Researcher: The target is a class I SAM-dependent DNA methyltransferase from an unclassified Moorena, possibly just one domain of it, and the design is a 68-residue minibinder.

Target sequence: MSTTKIGAEDYYDKFAAKYDEVLKAPSSNVQYVNEAVKIFHGHNHHQGSVLDIACGTGILSELLQGEFDYTGIDISSKMLDYAAQRGYKTIHKPIETALAEIDSNSSDFVFCLSSLLFVEDVATAIKQMNRIACKTIIISLDETT

Starting binder: MSKRKYTKEELEELAREIREASGMSEVDINLDKDGDNDEILEKIAEILIAYKKSKGKKKVFIILVKEN

Predicted structure:
């Protein structure tokens, strides 16, 4: 009996379909997007452009209240398919490559939620985020397993 | 709620407190919109790297505000 090899893209595609339900669950330990939204609303921003680093399915756009234009970076094309359905402009590239190519002062807000794990040169990434962002940058780190 | 600029030394003390505290930590840092922020951004990166390497079980949010 031969075994079926499951590729990384297939794994992330399955996770993408489930991801939104996990993030919206009240008892979920992965509520970091909800906490970031709460913090952002406390800064009284109601409109502008958003760069969402490692955006996943683009759930941020369902949770922020206001008139925002979203651009998302992710390595999973299936995650980005969901984000595009939510109205994201999408960038299918590794984070460090995408950040180097984005113009200075091109986004009012930059979100980097639980995604610095995937960045080798954290200092350069933060400097690029600062170069890109006009107003506010929100960075989170959650526990890793 | 702290809303002031942080020096490099103050960020090092904050990093120590974050590593020792439990629960969620939220840090607001004001950046100079028109100035050179490289030194403070490098320090923020050091804090995030140290947290990434720790066995801590808390969430940390760092908010960089460029509005004066």
């Amino acid at each position: 009996m031969s075994t079926t090899k499951i590729g990384a893209e297939d794994y992330y595609d399955k996770f993408a379909a489930k991801y939104d339900e996990v993030l919206k669950a009240p008892s979920s330990n992965v509520q970091y997007v909800n906490e970031a939204v709460k913090i952002f609303h406390g800064h009284n921003h109601h409109q502008g452009s958003v760069l969402d680093i490692a955006c996943g399915t683009g759930i941020l756009s369902e949770l922020l209240q206001g008139e925002f234009d979203y651009t998302g970076i992710d390595i999973s094309s299936k995650m980005l398919d969901y984000a595009a359905q939510r109205g994201y402009k999408t960038i299918h590239k590794p984070i460090e490559t995408a950040l180097a190519e984005i113009d200075s002062n091109s986004s009012d807000f930059v979100f980097c939620l639980s995604s610095l794990l995937f960045v080798e040169d954290v200092a350069t990434a933060i400097k690029q985020m600062n170069r890109i962002a006009c107003k506010t940058i929100i960075i989170s780190l959650d526990e890793t397993t | 709620m702290s809303k002031r600029k942080y020096t490099k030394e103050e960020l090092e003390e904050l990093a120590r407190e974050i590593r020792e505290a439990s629960g969620m930590s939220e840090v607001d840092i004001n950046l100079d919109k028109d100035g050179d922020n490289d030194e403070i951004l490098e320090k923020i990166a050091e804090i995030l790297i140290a947290y990434k390497k720790s066995k801590g079980k808390k969430k940390v949010f760092i908010i960089l505000v460029k509005e004066n």

What does the site look like?

Modeller: The binder's second strand pairs with the target strand running from Ile137 to Leu141. Side chains from that binder strand reach the target helix bearing Tyr32 and Ile39, while the binder's second helix lies against target Val122, Ala123 and Lys127. All structures and binding outcomes here are computed predictions, not laboratory measurements.

Researcher: Does Ile63→Glu damage binding?

Modeller: It does; predicted binding suffers badly. Ile63, on the binder's pairing strand, rests against target Ile39, His43 and Ile138, whereas the mutant has no reliable placement on the target. Burying a charge in that largely hydrophobic patch is probably too costly.

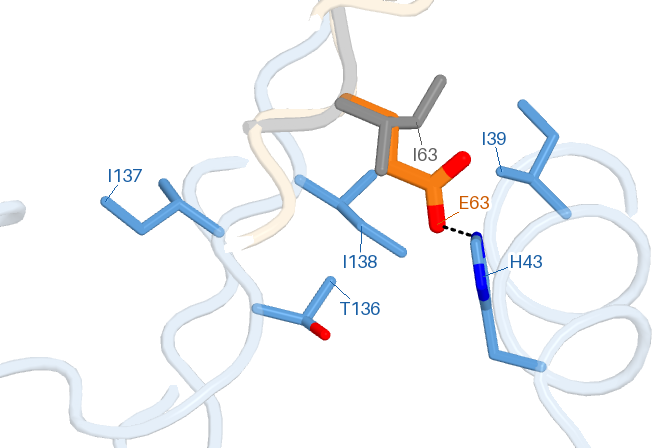
Ile63→Glu beside target Ile39, His43 and Ile138, with the old side chain gray, the new one orange and target residues blue. Here and below, any dashes link polar atoms that lie close in one sampled model; the description keeps to bonds found in a majority of the models.

Researcher: Does Tyr51→Leu/Lys59→Pro bind more tightly or more loosely than the starting design?

Modeller: More tightly, by prediction, so it becomes the incumbent. In the binder's second helix, Tyr51 leans on target Leu141, which leucine only grazes. In the loop before the pairing strand, proline trades lysine's contact with target Asp142 for Tyr32 and Glu143. Proline may usefully stiffen that loop, but neither edit can be credited alone.

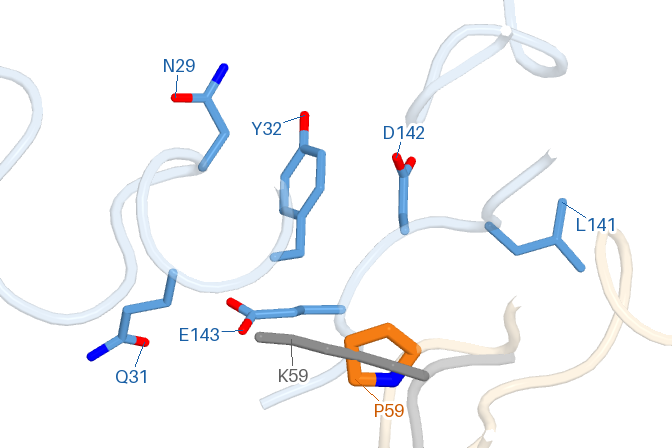
Lys59→Pro near target Tyr32, Asp142 and Glu143.

Researcher: What is the expected effect of Asn37→Leu?

Modeller: It is expected to diminish binding sharply, and no dependable complex emerges. Asn37 sits in a binder loop and only brushes target Asn130, so the contacts don't explain this. Asparagine may support the turn into the second helix.

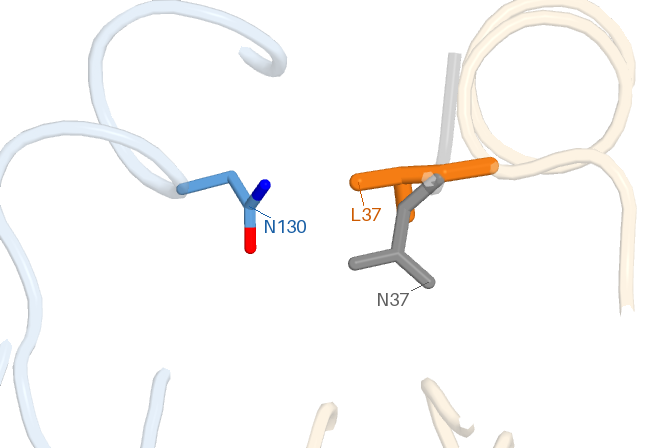
Asn37→Leu near target Asn130.

Researcher: Does Leu51→Lys/Pro59→Val strengthen binding?

Modeller: No, predicted binding gets weaker. Lysine lies more fully against target Leu141 than leucine does, while valine touches target Asp142 instead of Tyr32 and Glu143. Either the new charge or the loss of proline could be responsible.

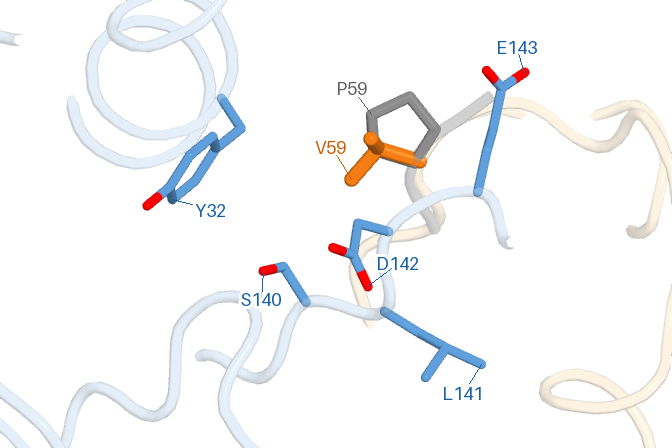
Pro59→Val near target Tyr32, Asp142 and Glu143.

Researcher: How's binding affected by Glu42→Trp/Phe61→Val?

Modeller: Negatively, in the prediction. Glu42, in the binder's second helix, forms a salt bridge with target Lys127; tryptophan gives that up and rests on Ala123. Binder Asp38 and Leu41 lose Lys127 too. On the pairing strand, Phe61 spans target Glu35, Ala36, Ile39 and Ser140, but the smaller valine reaches only Ile39. Both losses plausibly matter.

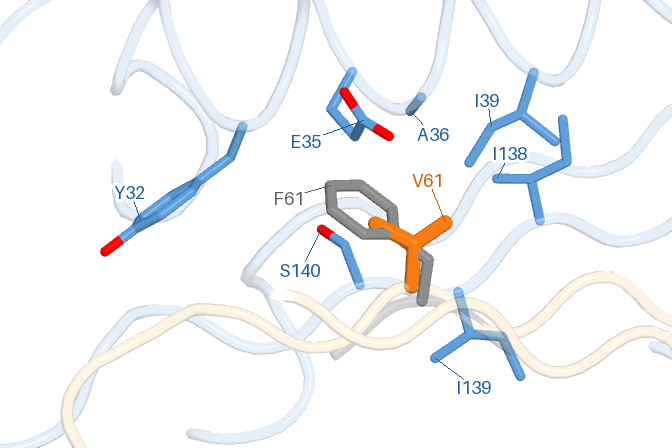
Phe61→Val among target Glu35, Ala36, Ile39 and Ser140.

Researcher: Rate Ile62→Val: helps, hurts or neutral?

Modeller: Neutral, as modelled, so the incumbent keeps isoleucine. This strand position hydrogen-bonds to target Ile139 backbone to backbone, and valine does the same. Both side chains are beta-branched and suit a strand, which probably makes the methyl group dispensable.

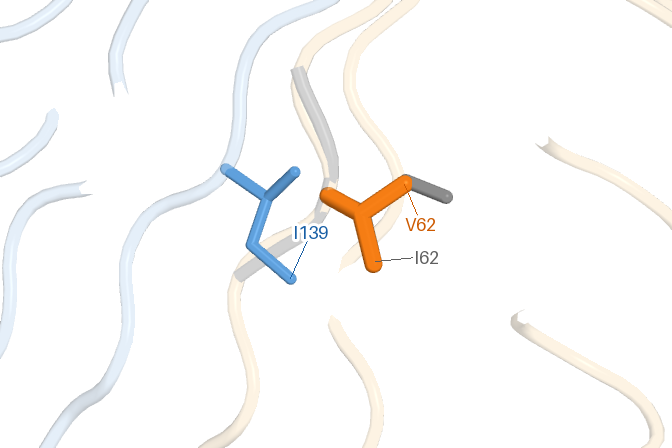
Ile62→Val beside target Ile139.

Researcher: Does Val65→Asn damage binding?

Modeller: It doesn't; predicted binding improves, and this mutant is the new incumbent. Late in the pairing strand, valine skims target His43 and Lys135, and asparagine adds only a light touch on Thr136. Elsewhere, binder Gly56 gains a backbone hydrogen bond with target Thr144, and binder Met24 and Lys66 settle against target Glu35 and Ala133, respectively. Binder Ile63 loses target His43 and Ile138. An amide may suit these polar surroundings, though the local contacts hardly explain the gain.

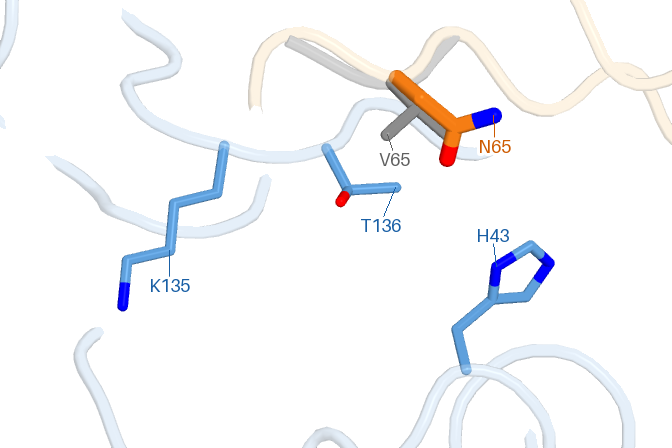
Val65→Asn near target His43, Lys135 and Thr136.

Researcher: Is Leu51→His/Pro59→Lys tighter or looser than that incumbent?

Modeller: Looser, according to the model. Histidine makes fuller contact with target Leu141. Lysine keeps target Tyr32, swaps Glu143 for Asp142 and adds a salt bridge to Glu35. However, binder Ser54 and Gly56 lose their hydrogen bonds to target Thr144. The loop's weaker hold may outweigh the salt bridge, though I can't separate the edits.

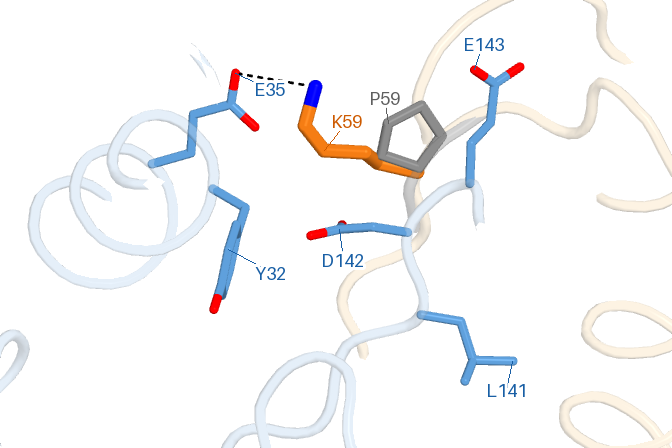
Pro59→Lys near target Tyr32, Glu35, Asp142 and Glu143.

Researcher: What should I expect from Ile62→Tyr/Lys66→Asn?

Modeller: Much weaker predicted binding, with the binder shifted on the target. Position 62 loses its backbone pairing with target Ile139; tyrosine instead lies against target Ile39, Phe40, His43, Thr136 and Ile138 and hydrogen-bonds to His45. Just past the binder strand, Lys66 hydrogen-bonds to target Asn130, Ala133 and Lys135, whereas asparagine holds no lasting contact. The new ring contacts apparently cannot replace the original pairing, but either edit might cause the shift.

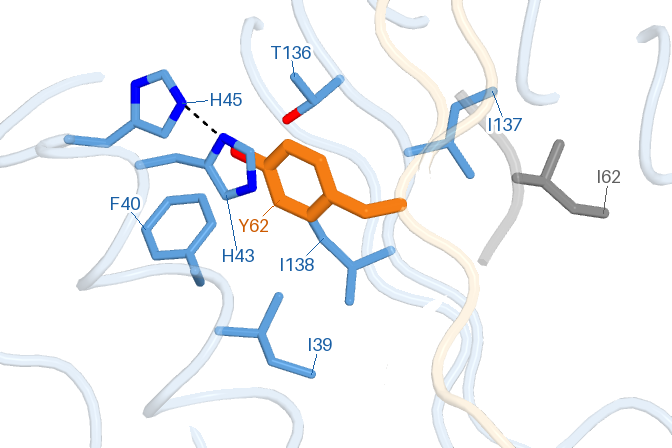
Ile62→Tyr near target Ile39, Phe40, His43 and His45, with the old binder laid onto the new pose.

Researcher: Does Lys55→Arg/Phe61→Tyr strengthen binding?

Modeller: No, computed binding weakens. In the binder loop, Lys55 brushes target Thr144 and Thr145, while arginine brushes Glu143. Tyrosine keeps most of phenylalanine's packing, with a hydrogen bond to the target Tyr32 backbone in place of packing on that residue. Binder Ser54 and Gly56 lose bonds to target Thr144, and binder Leu48 leaves target Leu116. Those losses may explain the decline without telling us which edit causes it.

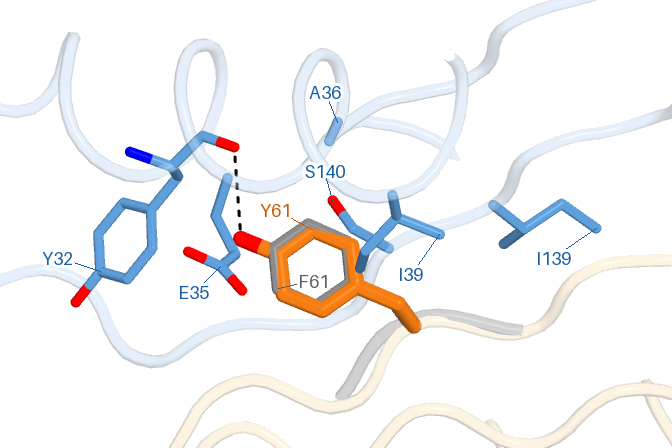
Phe61→Tyr among target Tyr32, Glu35, Ala36, Ile39 and Ser140.

Researcher: How does Leu51→Gln affect binding?

Modeller: Negatively, the model predicts. Leucine lightly touches target Leu141 and Thr144, and glutamine retains only the touch on Leu141. Binder Gly56 lets go of target Thr144, and binder Leu48 of target Leu116. The lysine and histidine mutants also fare worse, albeit with other edits, so a nonpolar residue here may help seat the helix end and loop.

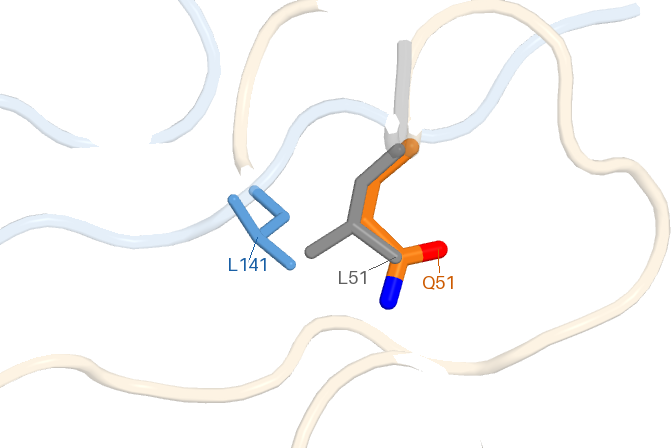
Leu51→Gln beside target Leu141.

Researcher: Does Lys66→Ala help, hurt or do neither?

Modeller: It hurts predicted binding. Alanine keeps the backbone pairing and packing with target Lys135, but loses the hydrogen bonds to Asn130 and Ala133 and the packing on Ala133 and Cys134. Binder Lys33 picks up bonds to the backbone of target Asn130 and Ala133, apparently without compensating. Lysine's reach and terminal amine seem to matter, consistent with asparagine's lack of contact here.

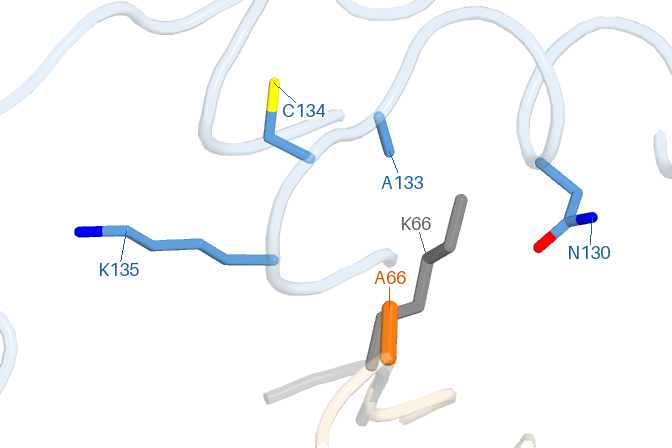
Lys66→Ala near target Asn130, Ala133, Cys134 and Lys135.

Researcher: Is Lys52→Arg damaging?

Modeller: It is; modelled binding suffers. From the second helix, Lys52 hydrogen-bonds to the backbone of target Leu116 and lies against Leu117. Arginine keeps that bond and adds one to the target Val119 backbone, but loses the Leu117 packing. Binder Ser54 and Gly56 also lose bonds to target Thr144. The charge is unchanged, so the broader guanidinium group may simply fit less well.

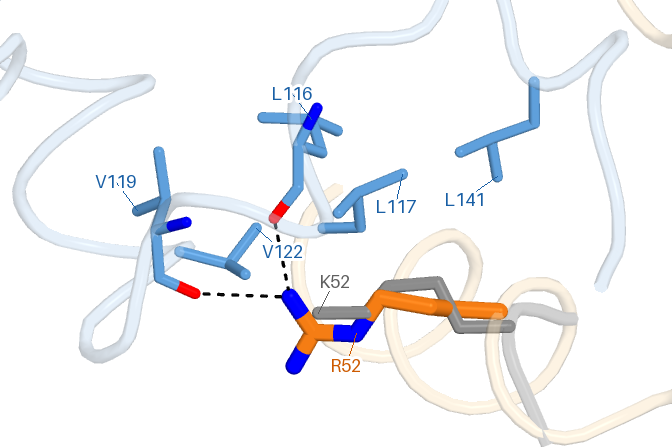
Lys52→Arg near target Leu116, Leu117 and Val119.

Researcher: Does Lys57→Leu bind more tightly or more loosely?

Modeller: More tightly, as computed, and it takes over as incumbent. At this binder loop position, leucine keeps lysine's packing on target Leu141 and Thr144 and its backbone bonds to Thr144, but drops the hydrogen bond to the Asp142 backbone. Binder Gly56 moves its backbone pairing from target Thr144 to Thr145. A nonpolar side chain probably suits Leu141 well enough to repay the lost bond.

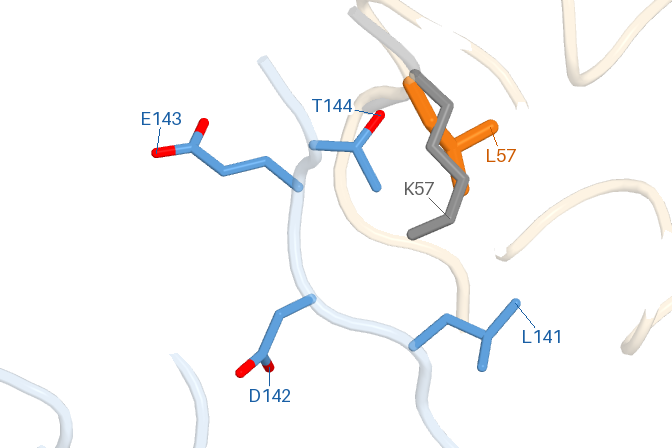
Lys57→Leu near target Leu141, Asp142 and Thr144.

Researcher: What is the expected effect of Leu64→Asn?

Modeller: It is expected to reduce binding. On the pairing strand, Leu64 both packs against target Ile137 and bonds to its backbone. Asparagine does neither, hydrogen-bonding to target Thr136 as the whole binder shifts. Leucine's hydrophobic contact likely helps keep the strands aligned.

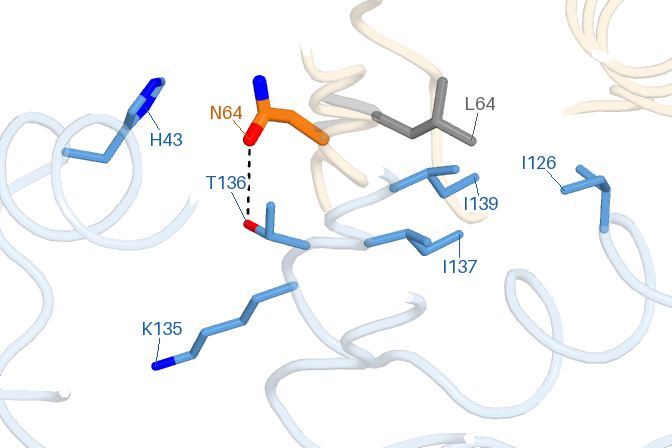
Leu64→Asn near target Thr136 and Ile137.

Researcher: Does Ile62→Arg strengthen binding?

Modeller: No, predicted binding is far weaker. Isoleucine maintains the backbone pairing with target Ile139, while the arginine mutant finds no credible binding arrangement. With valine tolerated and the tyrosine mutant displaced, I infer that this position needs a compact hydrophobic side chain.

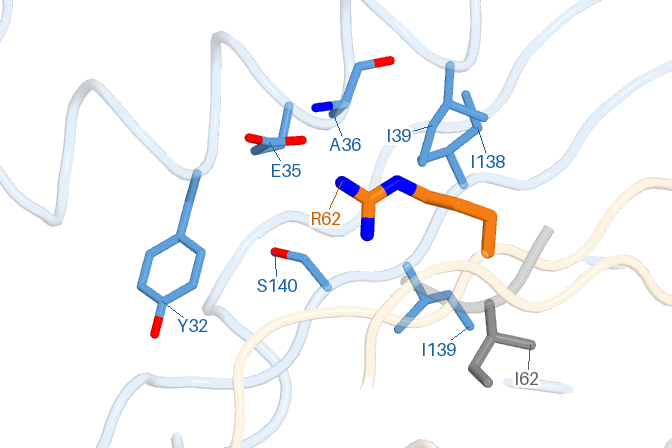
Ile62→Arg near target Ile138, Ile139 and Ser140.

Researcher: Which design comes out best overall?

Modeller: The one carrying Tyr51→Leu/Lys57→Leu/Lys59→Pro/Val65→Asn. It is predicted to bind far better than the start, with a confidently modelled interface.

Final binder: MSKRKYTKEELEELAREIREASGMSEVDINLDKDGDNDEILEKIAEILIALKKSKGLKPVFIILNKEN

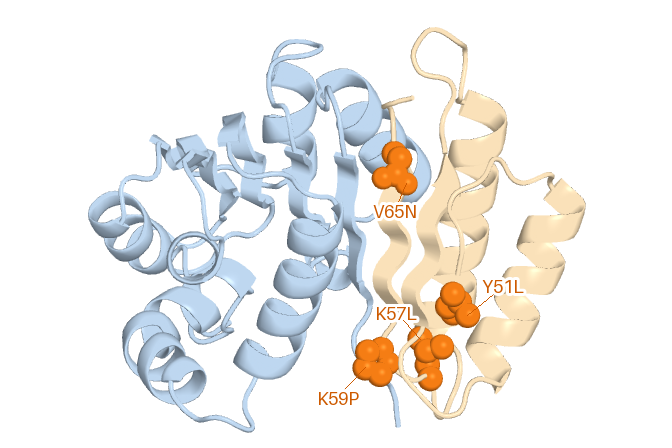
The final complex, with the target pale blue, the binder pale orange and side chains that differ from the start as orange spheres.

Researcher: What does this target want from a binder?

Modeller: The predictions favor a strand whose positions 60, 62, 64 and 66 pair with the backbone of target Leu141, Ile139, Ile137 and Lys135. They favor isoleucine or valine at 62, hydrophobic Ile63 and Leu64, and the long Lys66 reaching target Asn130 and Ala133. Binder Asn65 is preferred to valine, and Asn37 to leucine, for less clear reasons.

In the binder's second helix, Leu41, Ala45, Leu48 and Ile49 supply nonpolar packing, though no mutant changes them. Lysine is favored over arginine at 52. Binder Leu51 and Leu57 suit target Leu141, and the loop between them bonds to target Thr144 and Thr145. Binder Phe61, Pro59 and Glu42, with its salt bridge to target Lys127, look worth keeping, although the evidence comes only from paired edits.

The predictions disfavor charge at 62 or 63, bulk at 62, polar replacements for Leu51 or Leu64, and shortening Lys66. They also disfavor gaining a hydrogen bond or salt bridge at the expense of the strand pairing or the loop's hold on the target.